# Side-chain replacements in a nanobody against a halobacterial output domain

The target was a halobacterial output domain-containing protein from Halobacteria.

Target sequence: MVISSEPAVDPADLLERAYDDAIVYGDIDGETVLHEGPVRILANGWVELPTDRLLSPDAVHHIDTQ

Starting nanobody, numbered sequentially along its chain: QLQLVESGGGLVQPGGSLRLSCEASGFTVSTSLMGWYRQAPGKQRELVAFIDTSGSTTYADSVKGRFTISRDNAKNTVYLQMNSLRPEDTAIYYCAKLVIWITPNRIHFTMYWGKGTPVTVSS

The predicted pose of the binder on its target:
Amino acid sequence: MVISSEPAVDPADLLERAYDDAIVYGDIDGETVLHEGPVRILANGWVELPTDRLLSPDAVHHIDTQ
Amino acid sequence: QLQLVESGGGLVQPGGSLRLSCEASGFTVSTSLMGWYRQAPGKQRELVAFIDTSGSTTYADSVKGRFTISRDNAKNTVYLQMNSLRPEDTAIYYCAKLVIWITPNRIHFTMYWGKGTPVTVSS
């Protein structure tokens, strides 16, 4: 896995980021699907699911949005 | 090039205090999403404390009121002050940097971890 330089994310943008039709993946190959549906990305990088469930950013690999 | 070096762990009695340090190199702490995580043997790594670029902090419920995350931007260092320590706080504590990369169709999460500093709370 190649890790490249990443830009810093503005915390205010994270607090205002909601996605209706997201797929949350736990691995690079997309074999572990953690959630399908609405998500919010919080300022600290945590992923908020419906019913106030939270996913730690260290458990999430990527999120496909639409 | 990017490095996180934790220090300050050790053996302490219940009710005691420790201050962990995380010295960063290769990037600037004040513009980064930084945190402390811990992992006890046989358990999943869990969030302890987090600090965002504005200085806003977040804590796990199990440590609220006892632990304080802070940073010293001149020293490029993040701290975890741990007070009123309990045996269940025994773990390896990791400093972490979170990078979130947003593209039109995908959001990527990358965690950079230090090597960890062990903390043992026992009589």

All structures, and all judgments of how a change affected binding, came from computation rather than measurement.

## 1. H108D

In the nanobody's CDR3, H108 only grazed target H61 and H62. Replacing it with aspartate was predicted to stabilize the complex, and this variant became the running best. D108 made the same marginal contacts, while nanobody R106 lost its salt bridge to target D64, so the contacts did not explain the gain.

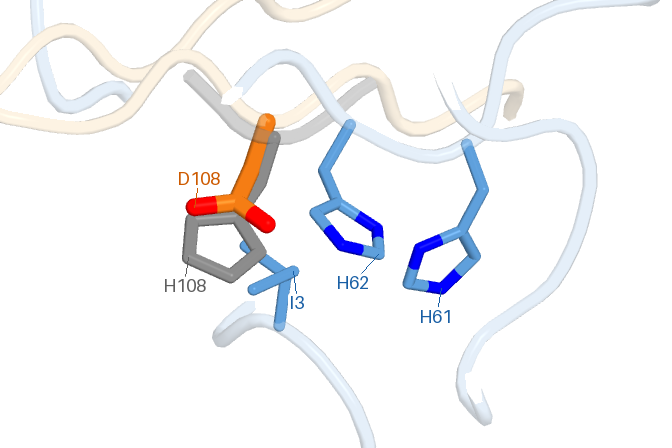
H108D is shown with the old side chain in gray, the new one in orange, and target I3, H61 and H62 in blue. Each close-up shows one of several predicted models, with close polar atoms joined by dashes; the text goes by what most predictions agree on, which may be fewer bonds.

## 2. F109D

F109 in CDR3 rested against target V47, P57, V60 and I63, and its backbone hydrogen-bonded to that of target H61. With aspartate here, predicted affinity was far lower, and the running best stood. No reliable bound arrangement emerged. A charge is costly to bury, which probably made aspartate a poor match for this nonpolar patch.

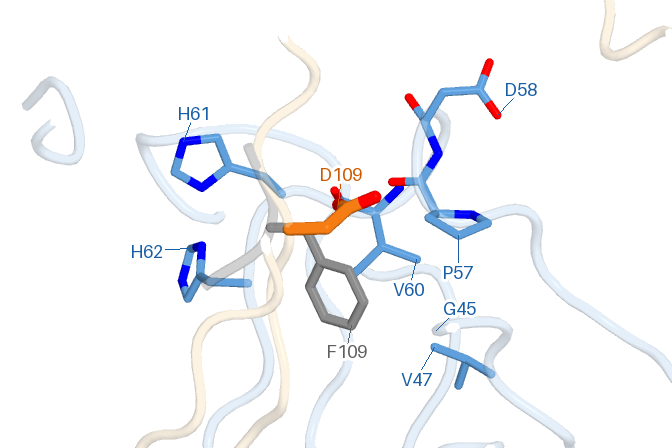
F109D is overlaid on the earlier pose, with target residues including V47, P57, V60 and H61.

## 3. L33D/W101F

L33 in CDR1 lay against target P11 and N44, and W101 in CDR3 against target P7 and A8. The double variant was expected to be a weaker binder and was set aside. The nanobody shifted on the target, leaving D33 just brushing target A43 and N44 and F101 without a steady partner. Lost packing at either position could have been responsible.

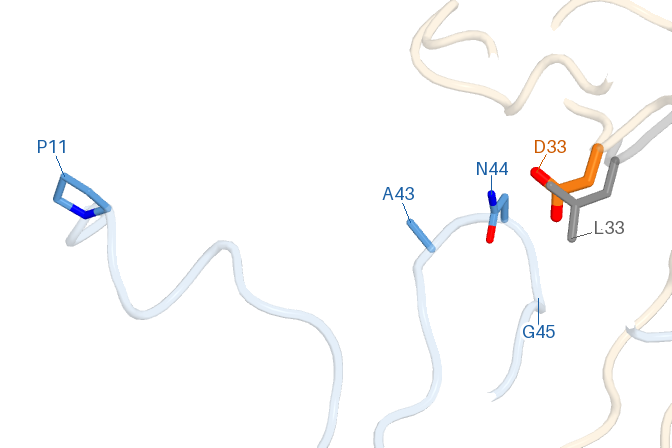
L33D is shown with target P11, A43, N44 and G45.

## 4. T31R/F109H

T31 in CDR1 scarcely reached target D10, whereas F109 sat on the target's V47, P57, V60 and I63. Together, these replacements were predicted to destabilize the complex greatly, and neither was kept. The variant could not be placed with confidence. Histidine's polar ring may have suited the hydrophobic patch poorly, but its effect could not be separated from that of T31R.

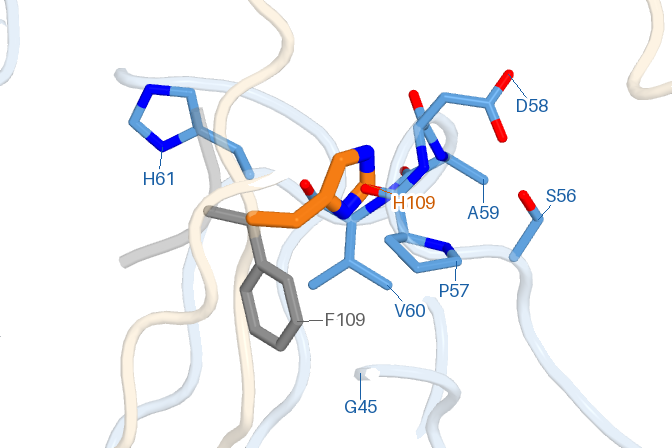
F109H is superimposed on the earlier pose near target P57, D58, V60 and H61.

## 5. F109L

Leucine took the place of the F109 ring that contacted target V47, P57, V60 and I63. Predicted affinity decreased sharply, so phenylalanine stayed. There was no dependable pose to inspect, but the result suggested that hydrophobicity alone was insufficient and that the ring's size or flat shape mattered.

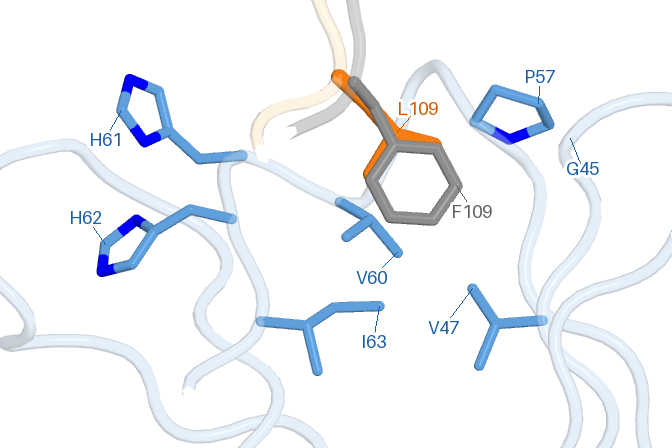
F109L appears among target residues including V47, P57, V60 and I63.

## 6. F50Y

This replacement added a hydroxyl to F50, a CDR2 residue that leaned on target N44. The variant was predicted to bind more tightly, making H108D/F50Y the running best. Y50 hydrogen-bonded to the backbone of target N44 and packed against target W46. Tyrosine probably helped by reaching a polar backbone group while preserving an aromatic surface.

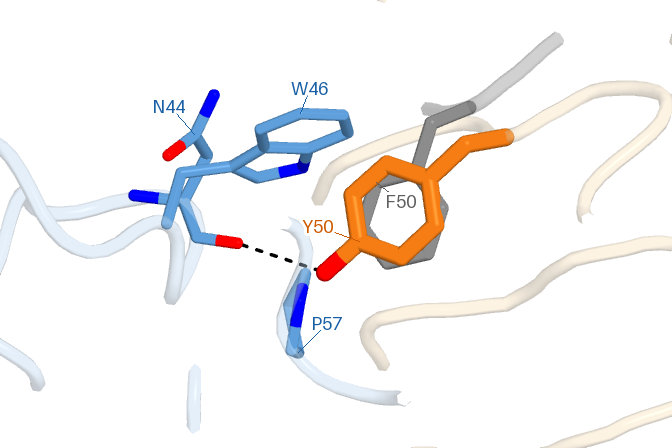
F50Y is shown beside target N44, W46 and P57.

## 7. I102E

I102 in CDR3 touched target V9 and R17. Glutamate left predicted affinity about the same and was not carried forward. E102 formed a salt bridge with target R17 and a backbone-to-backbone hydrogen bond with target P7. However, nanobody I100 lost its packing against target G45, and nanobody P104 its backbone hydrogen bond to target T65. The gains and losses may have cancelled, a reason to look beyond the replaced residue.

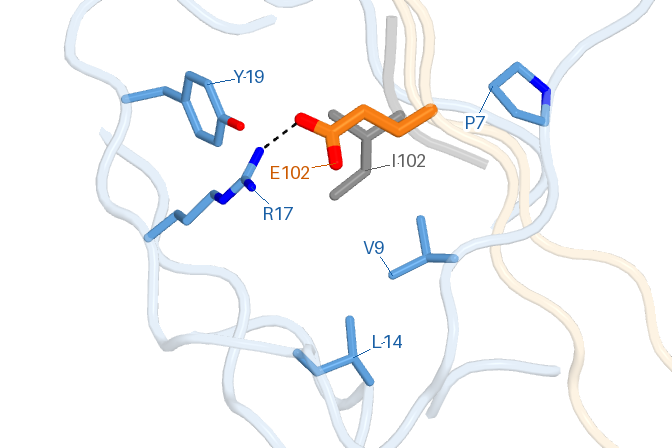
I102E is shown with target P7, V9, L14, R17 and Y19.

## 8. Y50K

Lysine replaced Y50 in CDR2, which had bonded to the target's N44 backbone and lain against its W46. A much weaker binder was expected, and the running best kept tyrosine. No convincing pose was found. A flexible, charged chain probably could not reproduce a rigid ring's packing or the placement of its hydroxyl.

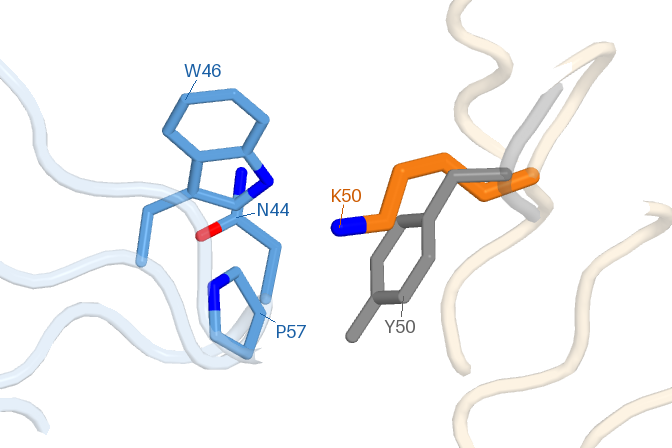
Y50K appears alongside target N44, W46 and P57.

## 9. T58I/W101T

T58 in CDR2 contacted target W46, while W101 in CDR3 lay across target E6, P7 and A8. Predicted affinity increased with the two replacements, and both joined H108D/F50Y in the running best. I58 still packed against target W46, and T101 had no lasting contact. Isoleucine may have offered the target's tryptophan a better nonpolar surface, although neither replacement was tested alone. The contacts of W101 were evidently dispensable in this combination.

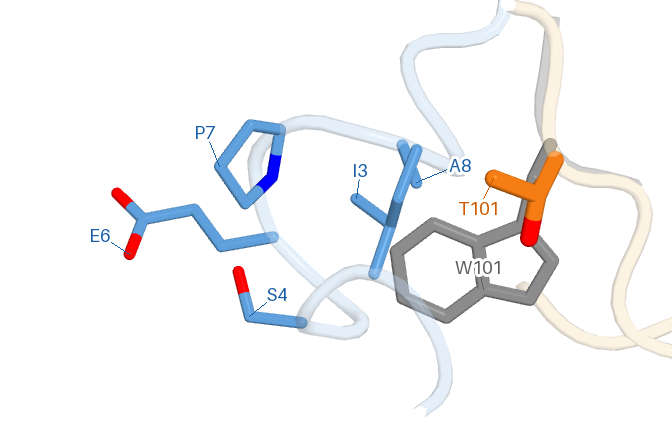
W101T is shown with target I3, S4, E6, P7 and A8.

## 10. L98F

L98 in CDR3 sat against target P57. With phenylalanine, the variant was predicted to bind about as tightly as the running best, which retained leucine. F98 reached target D58 as well as P57. Elsewhere, nanobody Y37 gained a hydrogen bond to target D58, and nanobody Y50 and I107 gained packing against target P57 and I63, respectively. These additional contacts brought no clear predicted benefit.

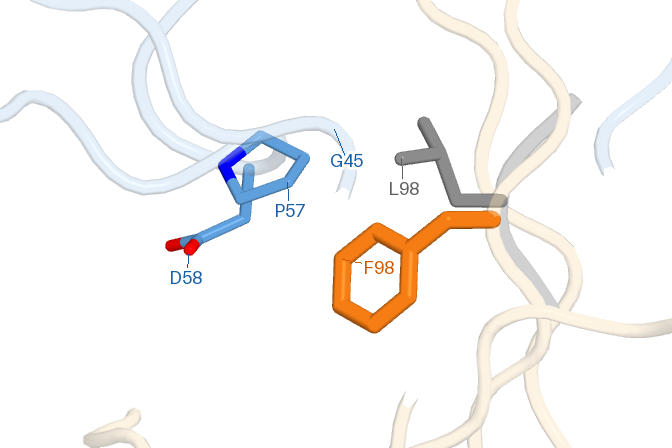
L98F is shown next to target G45, P57 and D58.

## 11. T110K

T110 in CDR3 had no persistent contact with the target. Predicted affinity was essentially unchanged by lysine, and the replacement was not adopted. K110 found no partner either, though nanobody I107 gained packing against target I63. The position probably tolerated a charge because its side chain took little part in the interface.

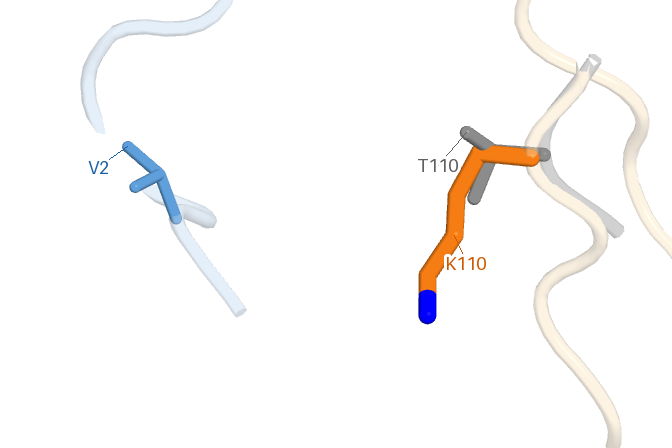
T110K is shown with target V2.

## 12. F109N

In the running best, F109 nestled against target V47, P57, V60, H61 and I63. Asparagine was predicted to destabilize the complex severely and was discarded. N109 kept the backbone bond to target H61 and added hydrogen bonds to the backbones of target P57 and V60. Nanobody Y37 also bonded to target D58, and nanobody I100 met target L14. These additions apparently could not repay the loss of the ring's packing, perhaps because polar groups must give up bonds to water to form them at an interface.

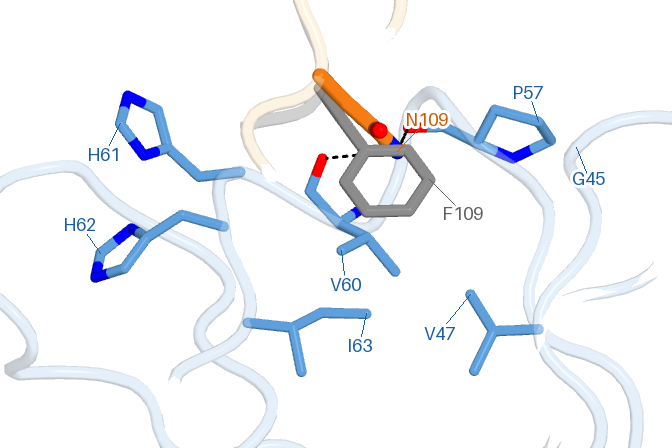
F109N appears with target residues including V47, P57, V60, H61 and I63.

## 13. R106Y

R106 in CDR3 lay against target H62. The tyrosine variant was predicted to bind far more weakly, so arginine remained. Y106 also packed against target H62, leaving the drop unexplained by contacts. Arginine's positive charge may have been useful near this acidic target, even without its original salt bridge to target D64.

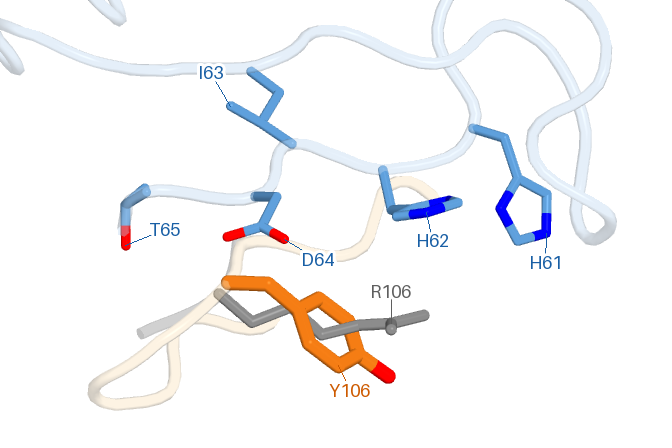
R106Y is shown along target H61, H62, I63, D64 and T65.

## 14. L33D/T101Q

L33 in CDR1 contacted target N44, while T101 in CDR3 had no steady partner. Predicted affinity was much lower for this pair, and the running best was unchanged. Neither new residue engaged the target consistently, the pose moved, and nanobody Y50 lost its packing against target W46. Both variants containing L33D had shifted and fared worse, casting suspicion on the aspartate, but each also altered position 101.

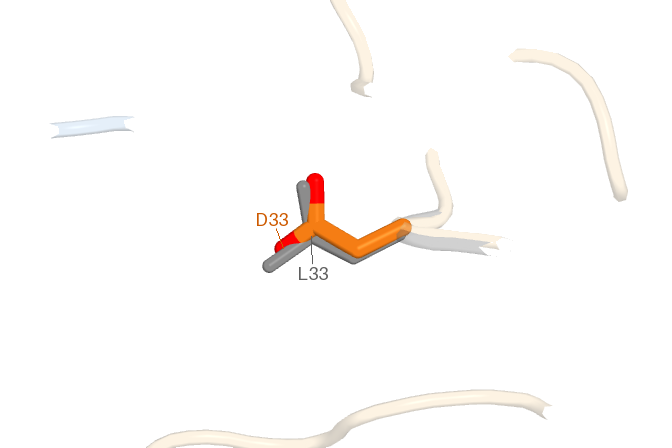
L33D is shown with the old binder laid onto the new pose and no target residue near enough to draw.

## 15. Y50L

Leucine was substituted for Y50, the CDR2 residue linking the target's N44 backbone and its W46. Predicted affinity decreased steeply, and the replacement was dropped. L50 still touched target W46, but the hydrogen bond was gone and the nanobody shifted, with its I107 gaining contact with target I63. Alongside the phenylalanine and lysine results, this suggested that position 50 benefited from a ring and a hydroxyl together.

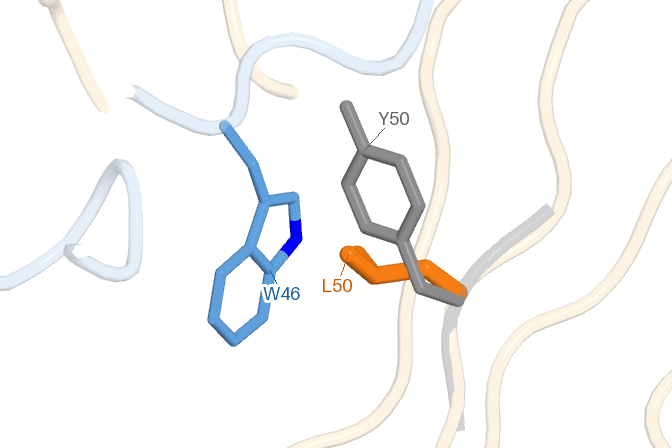
Y50L is shown beside target W46, with the old binder superimposed on the new pose.

## 16. S56N

The nanobody's S56, in CDR2, made no regular contact with the target. Asparagine was predicted to leave the stability of the complex about the same, and serine was retained. N56 was similarly unengaged, so exchanging these small polar residues probably altered little at the interface.

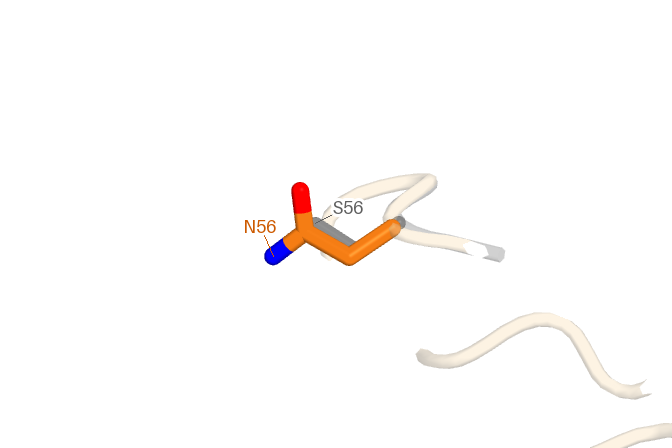
S56N is shown with no target residue close enough to be drawn.

## 17. T101Q/F109W

Within CDR3, T101 lacked a stable contact, while F109 covered target V47, P57, V60, H61 and I63. This variant was expected to be a weaker binder and was not taken forward. Q101 remained without a partner. W109 preserved most of the packing and the backbone bond to target H61, reached target I41, and hydrogen-bonded to the backbone of target G45. The contacts gave no clear reason for the decline: the larger ring may have fitted less comfortably, or T101Q may have carried a cost.

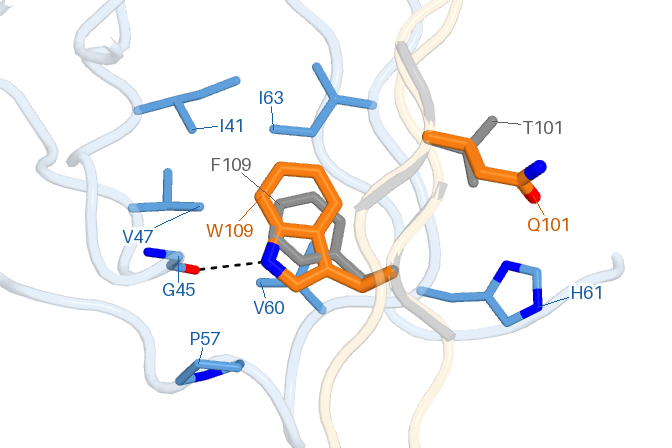
T101Q/F109W is shown with target I41, G45, V47, P57, V60, H61 and I63.

## 18. F109L

Leucine again replaced F109 at the target's V47, P57, V60, H61 and I63, now in a nanobody that also carried F50Y/T58I/W101T. Predicted affinity was lower, and the running best held. In a shifted pose, L109 kept the backbone bond to target H61 and packed against target G45, P57 and I63, but not V47 or V60. Nanobody I100 left target G45 and, along with nanobody I102, met target L15. Leucine probably filled the site incompletely, and the milder penalty than in variant 5 suggested that the surrounding sequence mattered.

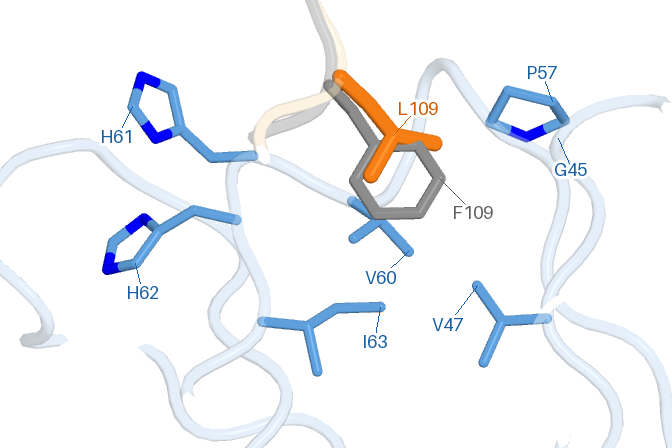
F109L is shown near target residues including G45, V47, P57, V60 and I63.

## 19. R106S

Serine replaced R106, the CDR3 residue resting on target H62. The variant was predicted to bind much more weakly and was not kept. It gave no trustworthy pose. Since both a small polar residue and a large aromatic one had fared poorly here, arginine's combination of reach and charge was plausibly important.

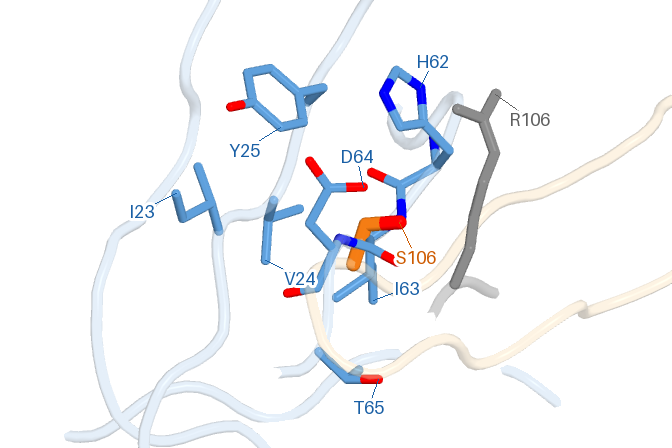
R106S is overlaid on the earlier pose, with target residues including Y25, H62, D64 and T65.

## The final design and what the target wants

The best design overall was variant 9, carrying F50Y/T58I/W101T/H108D. Its predicted affinity was far higher than that of the starting nanobody, although its interface was modelled with only moderate confidence.

Final sequence: QLQLVESGGGLVQPGGSLRLSCEASGFTVSTSLMGWYRQAPGKQRELVAYIDTSGSTIYADSVKGRFTISRDNAKNTVYLQMNSLRPEDTAIYYCAKLVITITPNRIDFTMYWGKGTPVTVSS

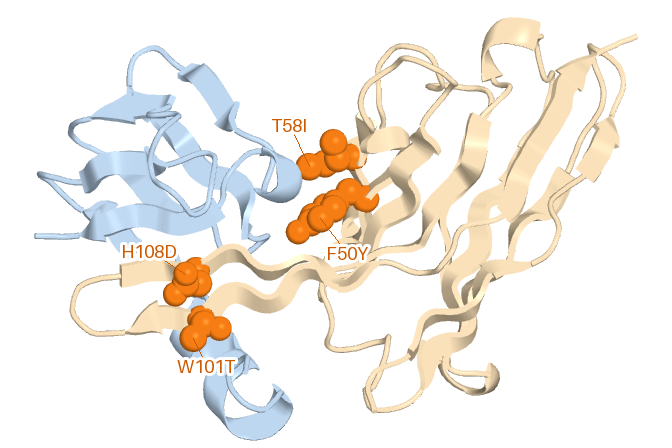
The final complex is shown with the target in pale blue, the nanobody in pale orange, and the side chains of F50Y/T58I/W101T/H108D as orange spheres.

The predictions favored a CDR3 running along the target's last strand, with nanobody N105, I107 and F109 making backbone hydrogen bonds to target T65, I63 and H61, respectively. Phenylalanine was preferred at 109, against the target's hydrophobic V47, P57, V60 and I63. Nearby, nanobody I107 packed against target Y19, I41 and T65, though it was never varied. Arginine was favored at 106, and aspartate over histidine at 108, for reasons the contacts left open.

Around target N44 and W46, the predictions favored tyrosine at nanobody position 50, offering both packing and a hydrogen bond. Nonpolar residues at 33 and 58, and threonine at 101, were supported only by paired replacements. Nanobody positions 56, 98, 102 and 110 tolerated the changes tried without a clear gain.

The predictions argued against polar, charged or smaller residues at 109, against losing Y50 or R106, and more tentatively against aspartate at 33 or tryptophan at 109. Above all, they favored keeping a well-fitted ring on the target's hydrophobic patch over trading it for extra hydrogen bonds.